The starting design is a 68-residue minibinder against a molybdate ABC transporter substrate-binding protein from Colwelliaceae.

Target sequence: MVTIRLLLLCIATFASTHSIAFNNDTLRVASSANFAKPVEALLAEFAKQHPHRPMISVASTGVLYQQLRHGAPFDIFFAADIRRPQLLEQQGLIEEHHRKTYAIGQIALWSNTQKGPISLADLQDYKGRIAMAAPHLAPYGNAAKQVLVKRNLWRYFHQQLITGNNINQTYQQTLTGAVDYGFISYSQLLTSTQGNGVLIDNSLHTPLEQQVVVLKNAANLELARKFYQYVLSEQGQKIIADFGYLTADKATDAVPVSDQADSLPPNNGTKPATQTKKTQ

Starting design: MAIYKVDIDGNELIVLVPEGTSLKEVKEQIREYRKNSIFAEDIPEDRIKVYYSYPDGRKEFIGTLDEL

A model of the two together, with the target as the first chain:
Amino acid sequence: MVTIRLLLLCIATFASTHSIAFNNDTLRVASSANFAKPVEALLAEFAKQHPHRPMISVASTGVLYQQLRHGAPFDIFFAADIRRPQLLEQQGLIEEHHRKTYAIGQIALWSNTQKGPISLADLQDYKGRIAMAAPHLAPYGNAAKQVLVKRNLWRYFHQQLITGNNINQTYQQTLTGAVDYGFISYSQLLTSTQGNGVLIDNSLHTPLEQQVVVLKNAANLELARKFYQYVLSEQGQKIIADFGYLTADKATDAVPVSDQADSLPPNNGTKPATQTKKTQ
Amino acid sequence: MAIYKVDIDGNELIVLVPEGTSLKEVKEQIREYRKNSIFAEDIPEDRIKVYYSYPDGRKEFIGTLDEL
Repeated sequence: MVTIRLLLLCIATFASTHSIAFNNDTLRVASSANFAKPVEALLAEFAKQHPHRPMISVASTGVLYQQLRHGAPFDIFFAADIRRPQLLEQQGLIEEHHRKTYAIGQIALWSNTQKGPISLADLQDYKGRIAMAAPHLAPYGNAAKQVLVKRNLWRYFHQQLITGNNINQTYQQTLTGAVDYGFISYSQLLTSTQGNGVLIDNSLHTPLEQQVVVLKNAANLELARKFYQYVLSEQGQKIIADFGYLTADKATDAVPVSDQADSLPPNNGTKPATQTKKTQ
Repeated sequence: MAIYKVDIDGNELIVLVPEGTSLKEVKEQIREYRKNSIFAEDIPEDRIKVYYSYPDGRKEFIGTLDEL
């Protein structure tokens, strides 16, 4: 008489608690590092009509994308590219009809060690290190790489980079003088009170078309949709433009004559003239 | 709005709360984020730096997360 004792392994699996229950007034924002200051300003203004407690996770687009693929509980994501928003949509992670271009980014070359005006041409004879965001993680880092490739400088500088995990780290590396030159966002240049910088011609890289998505599993979906709409509104777009971004409908408007004031004449004595790019 | 900036191994968490929110509440929000982040869950609390951010962009170090 052999008594077989079956050990019943009761595995009590709780439903994943990865969706943390904040208050209904919590908005969880994933923001690419270039957009951190603009999204803070947007949220502060949005809060006047829609009180909430935002929490912003700031990292490169690639890092945030990996977090989202693994179920990180964000409500809304501000990417610095189209590709990762498209991948999230293909993976069924996006709230239907909630993926749109919110801005066209711009990059700059910046120095906190050079005492006068700088230009991209200064890199031709420069022998030191430069800073940029990691190209495989940050779309702004990839754009900086494209600039160096187009100027025939990448072969030299790819062995002399200091890479940041995101463009805010790149800004800090350049600010502290760890390098003489760093590729930062134009938004960072406009908000900086130190150093000297130059806007990089948009023709030197593929457009930094930046997309926003609302996540399908957003814990505060109604608030996320309202903020998405606010970002795309005239008021939201004005704040974004004030931080040095182009709108999607202005991406082809490279002529500077209409971007300062309605009736200002063309500047004959002002240095940085941006020429119209004629692309089809 | 009061703005707290949190450095977690070179990445940043920005916590925007109403004026007058206690540091205890801010600490609790950061801990909930950390628990659910595959990049932050392994970072010890004494390595997570918390700053108060002024409107002019200056940051004031408040303490590490364990000290709040």

All structures and binding effects here are computed predictions, and experiments could show otherwise.

The binder's second strand lies along a target strand, with Glu12, Ile14 and Leu16 making backbone hydrogen bonds to target Val58, Ile56 and Pro54. Its first helix covers target Met55 and Ser57, and its loop residue Phe39 rests on target Val63 and Gln67. Salt bridges join binder Lys5 to target Glu40 and binder Glu25 to target Arg53.

## Candidate 1: position 29

Changing glutamine 29 to glutamate, in the first helix, increases predicted affinity and gives a new running best. Glutamine lay against target Met55, whereas glutamate only grazes Met55 and Arg53, and binder Glu25 loses its salt bridge. A negative charge near Arg53 may help, though no steady new contact demonstrates this.

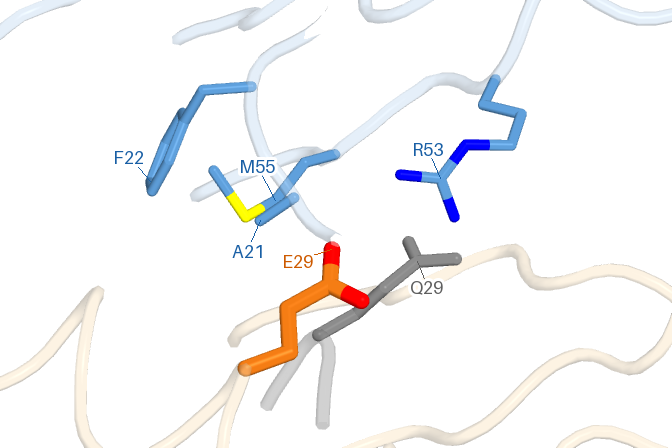
Glutamine 29 (gray) to glutamate (orange), with target residues including Arg53 and Met55 in blue. Dashes in these pictures mark polar contacts in a single prediction; the text goes by what most predictions agree on, which may be fewer bonds.

## Candidate 2: position 5

Lysine 5 to glutamine, in the first strand, is strongly disfavored by the calculation, so lysine stays. The salt bridge to target Glu40 disappears, as does binder Asn11's hydrogen bond to target Asn166. Neutral glutamine finds no lasting partner, suggesting that the positive charge matters.

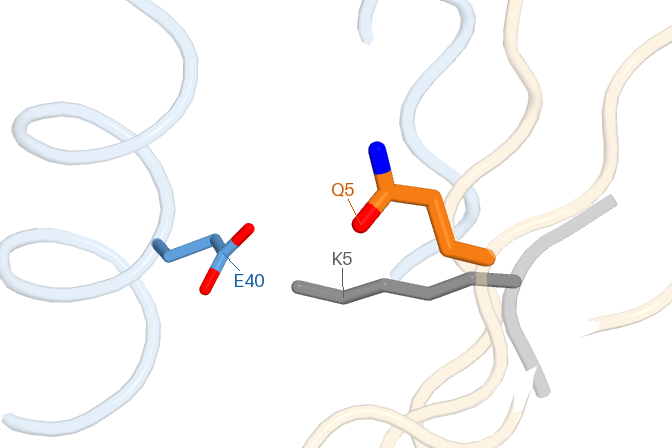
Lysine 5 to glutamine, beside target Glu40.

## Candidate 3: position 39

Predicted affinity increases with phenylalanine 39 to isoleucine, and this loop change is kept. Both side chains contact target Val63 and Gln67. The smaller, branched one may fit that helical surface better, but the contacts alone do not explain the gain.

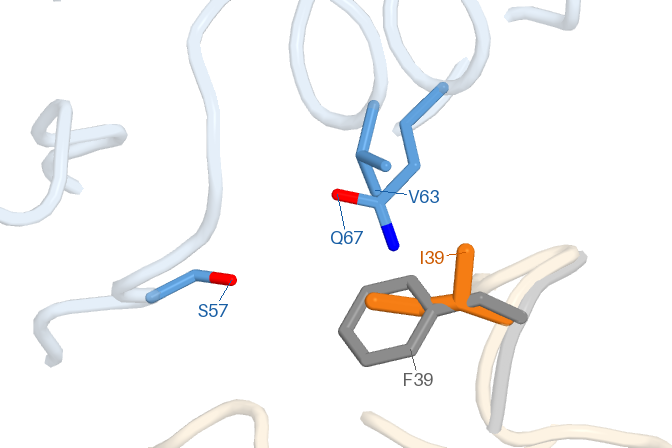
Phenylalanine 39 to isoleucine, with target Ser57, Val63 and Gln67.

## Candidate 4: position 36

Asparagine 36 to tyrosine, in the first helix, is favored by the calculation and carried forward. Asparagine reached only target Pro73, while tyrosine spans Ala72, Pro73 and Phe74. Covering this nonpolar loop with a ring plausibly outweighs losses elsewhere, including binder Ile38's packing against target Gln66 and His70.

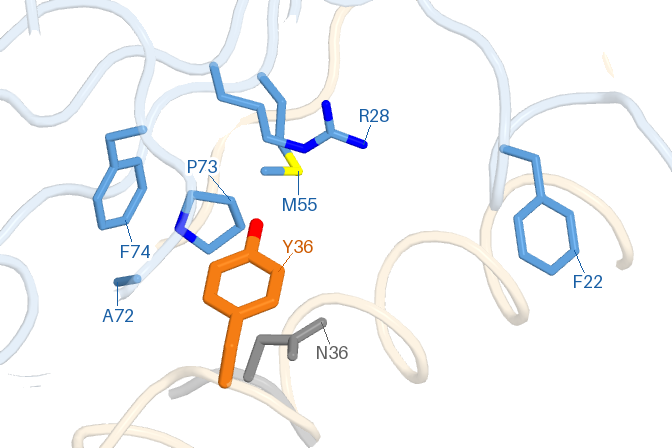
Asparagine 36 to tyrosine, near target Ala72, Pro73 and Phe74.

## Candidate 5: position 13

With leucine 13 to phenylalanine, in the second strand, predicted affinity decreases and the running best stands. Leucine sat against target Met55. The binder now adopts a different pose, with phenylalanine only brushing target Val58 and Ala59, so the ring may be too bulky for the original arrangement.

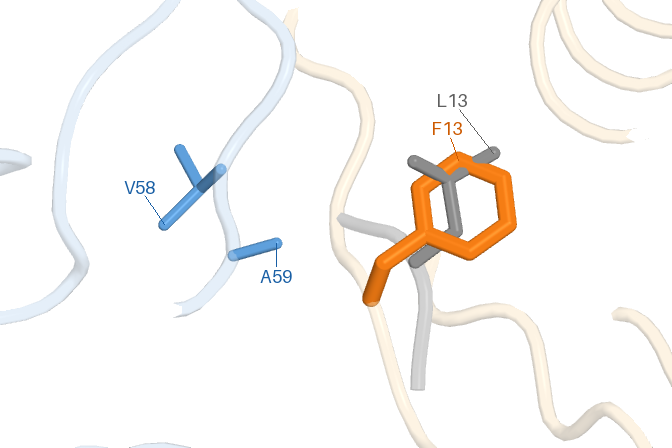
Leucine 13 to phenylalanine near target Val58 and Ala59, with the old binder overlaid on the new pose.

## Candidate 6: position 12

Changing glutamate 12 to asparagine, in the same strand, sharply decreases predicted affinity and is not retained. The backbone hydrogen bond to target Val58 is lost, the binder shifts, and its Gly10 and Asn11 release target Asn166. Asparagine's low preference for strands may loosen the pairing.

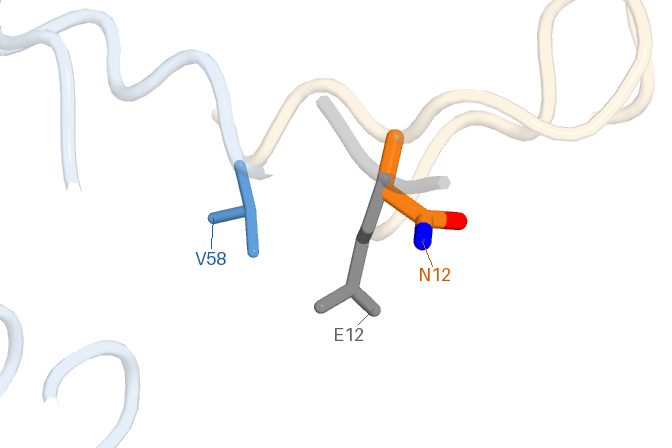
Glutamate 12 to asparagine, beside target Val58.

## Candidate 7: positions 1 and 26

Methionine 1 to leucine at the N-terminus and valine 26 to leucine in the first helix are together disfavored by the calculation. Both are dropped. Position 1 stays marginal near target His52, position 26 has no steady target contact either way, and binder Tyr33 and Tyr36 lose their packing against target Phe74. The effect may be indirect, and neither change can be singled out.

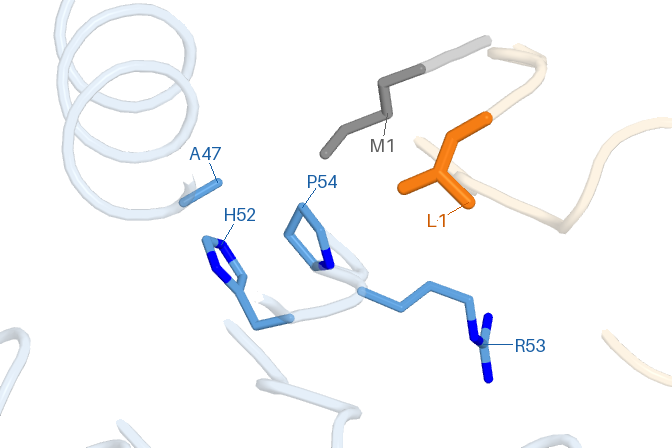
Methionine 1 to leucine, near target His52, Arg53 and Pro54.

## Candidate 8: position 17

Valine 17 to isoleucine, in the second strand, decreases predicted affinity, so valine remains. Either residue only skims target Arg53. Nearby, binder Leu16 trades its backbone bond to target Pro54 for one to Arg53, and binder Tyr33 loses its hydrogen bond to target Ser57. The extra bulk may disturb the strand pairing despite some new packing elsewhere.

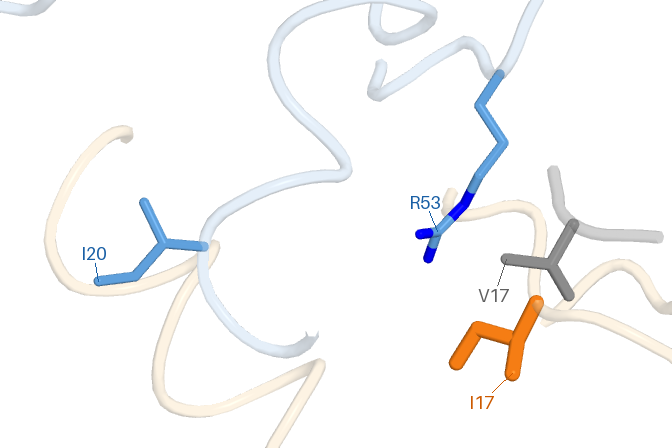
Valine 17 to isoleucine, with target Ile20 and Arg53.

## Candidate 9: position 12

Glutamate 12 to proline is disfavored by the calculation and set aside. Pairing with target Val58 gives way to contact with target Asn165 in a different pose. Proline lacks a backbone amide hydrogen and restricts the chain, which probably makes it a poor fit for this strand.

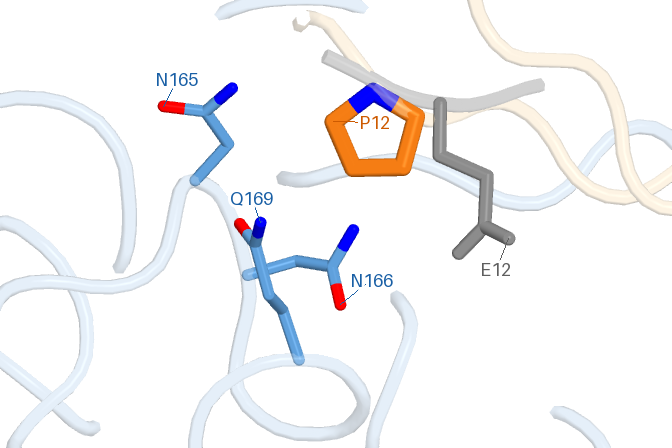
Glutamate 12 to proline near target Asn165, Asn166 and Gln169, with the old binder overlaid on the new pose.

## Candidate 10: positions 31 and 37

Arginine 31 to glutamine in the first helix, with serine 37 to alanine in the following loop, increases predicted affinity. Both enter the running best. Neither residue at 31 steadily contacts the target. Alanine gives up serine's hydrogen bond to target Gln67, while binder Ile38's backbone gains one to that residue. The loop may settle better, but the two contributions cannot be separated.

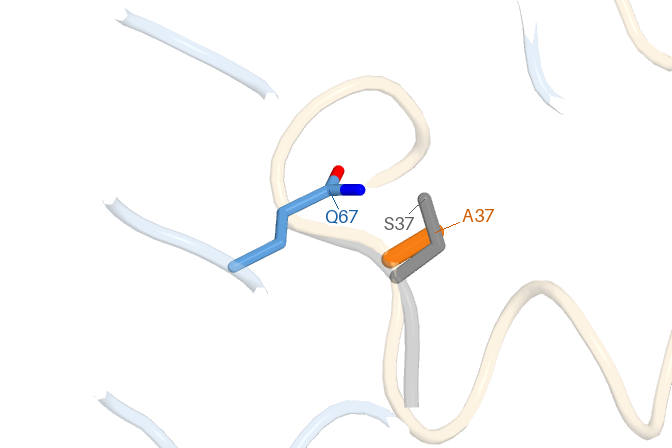
Serine 37 to alanine, beside target Gln67.

## Candidate 11: position 38

Isoleucine 38 to leucine, in that loop, brings a large decrease in predicted affinity and is discarded. Isoleucine packed against target Gln66 and Gln67 and bonded to Gln67 through its backbone. Leucine makes only glancing contact, and binder Ile39 also loses its backbone bond to Gln67. Branching close to the backbone may hold the loop in shape.

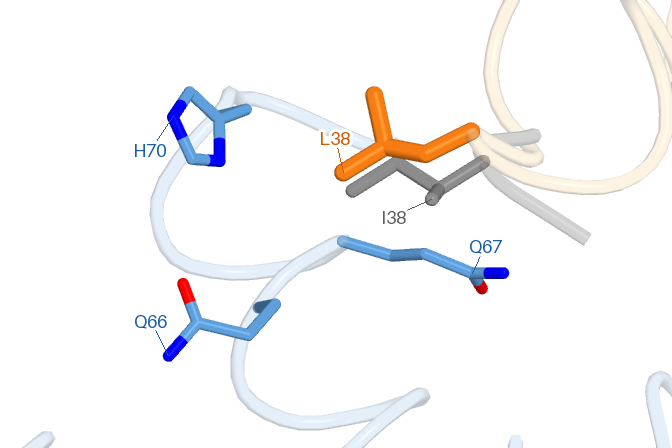
Isoleucine 38 to leucine, with target Gln66, Gln67 and His70.

## Candidate 12: positions 5 and 42

The combination of lysine 5 to arginine and aspartate 42 to asparagine is favored by the calculation and becomes the running best. Arginine preserves the salt bridge to target Glu40, while loop position 42 has no stable target contact before or after. Better bridge geometry or removal of a negative charge could contribute, but neither is isolated.

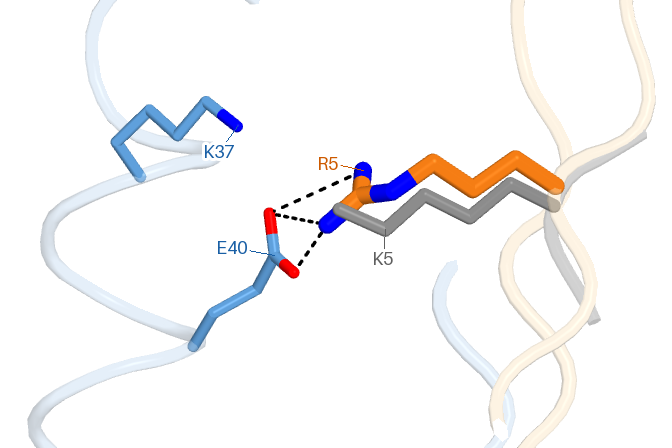
Lysine 5 to arginine, near target Lys37 and Glu40.

## Candidate 13: position 32

Glutamate 32 to aspartate, in the first helix, leaves predicted affinity about the same, and glutamate stays. Neither residue engages the target steadily, so shortening the side chain while keeping its charge probably matters little.

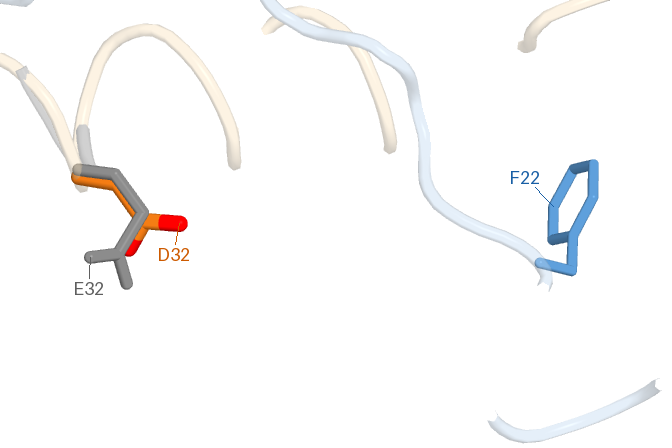
Glutamate 32 to aspartate, with target Phe22.

## Candidate 14: position 16

Changing leucine 16 to tyrosine, in the second strand, increases predicted affinity and is kept. Both residues make backbone hydrogen bonds to target Arg53 and Pro54 and lie against Pro54. Aromatic rings often stack well on proline, a possible reason for a gain with no new contact.

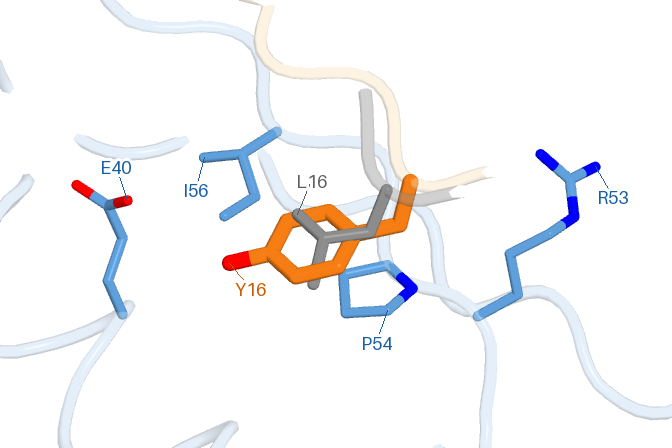
Leucine 16 to tyrosine, with target Glu40, Arg53, Pro54 and Ile56.

## Candidate 15: position 12

With glutamate 12 to leucine, predicted affinity is essentially unchanged, so the running best keeps glutamate. Leucine preserves both the backbone bond and the packing with target Val58, and binder Tyr16 gains a hydrogen bond to target Glu40. Alongside the asparagine and proline results, this suggests that strand pairing matters more here than charge.

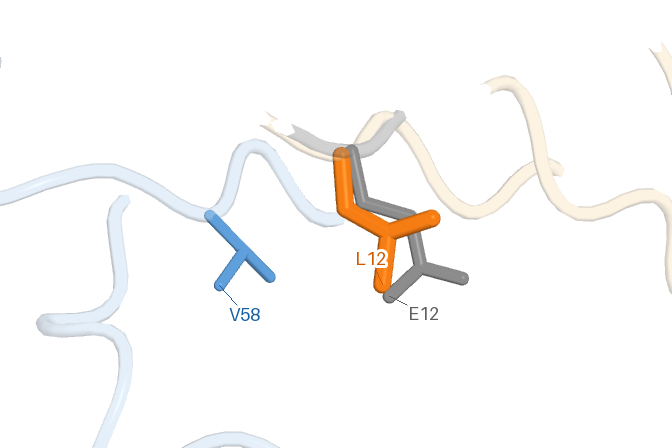
Glutamate 12 to leucine, beside target Val58.

## The final design

Candidate 14 is the overall best, with predicted affinity far above the start. It carries Arg5, Tyr16, Glu29, Gln31, Tyr36, Ala37, Ile39 and Asn42. Its interface is confidently predicted, and binder Glu29 now forms a salt bridge with target Arg53.

Final sequence: MAIYRVDIDGNELIVYVPEGTSLKEVKEEIQEYRKYAIIAENIPEDRIKVYYSYPDGRKEFIGTLDEL

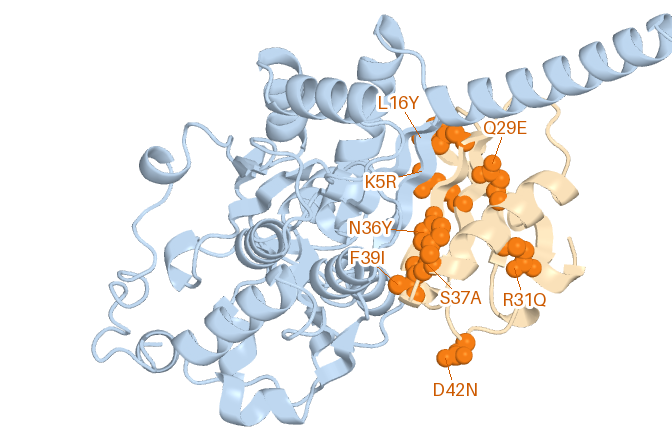
The final complex, with the target pale blue, the binder pale orange and the changed side chains as orange spheres.

## What the predictions favor

The predictions favor a binder strand paired with target Val58, Ile56 and Pro54 through positions 12, 14 and 16. Glutamate or leucine suits position 12, and tyrosine is preferred to leucine at 16. Around this strand, they favor a positive side chain at 5 for target Glu40, glutamate at 29 near target Arg53, and tyrosine at 36 over the target's Ala72 to Phe74 loop. Isoleucines at 38 and 39 suit the binder loop whose backbone bonds to target Gln67.

The calculations argue against removing the charge at 5, placing asparagine or proline at 12, and adding bulk with phenylalanine at 13 or isoleucine at 17. Even leucine at 38, an isomer of the original residue, is strongly disfavored, so apparently conservative changes deserve a check that the backbone hydrogen bonds survive.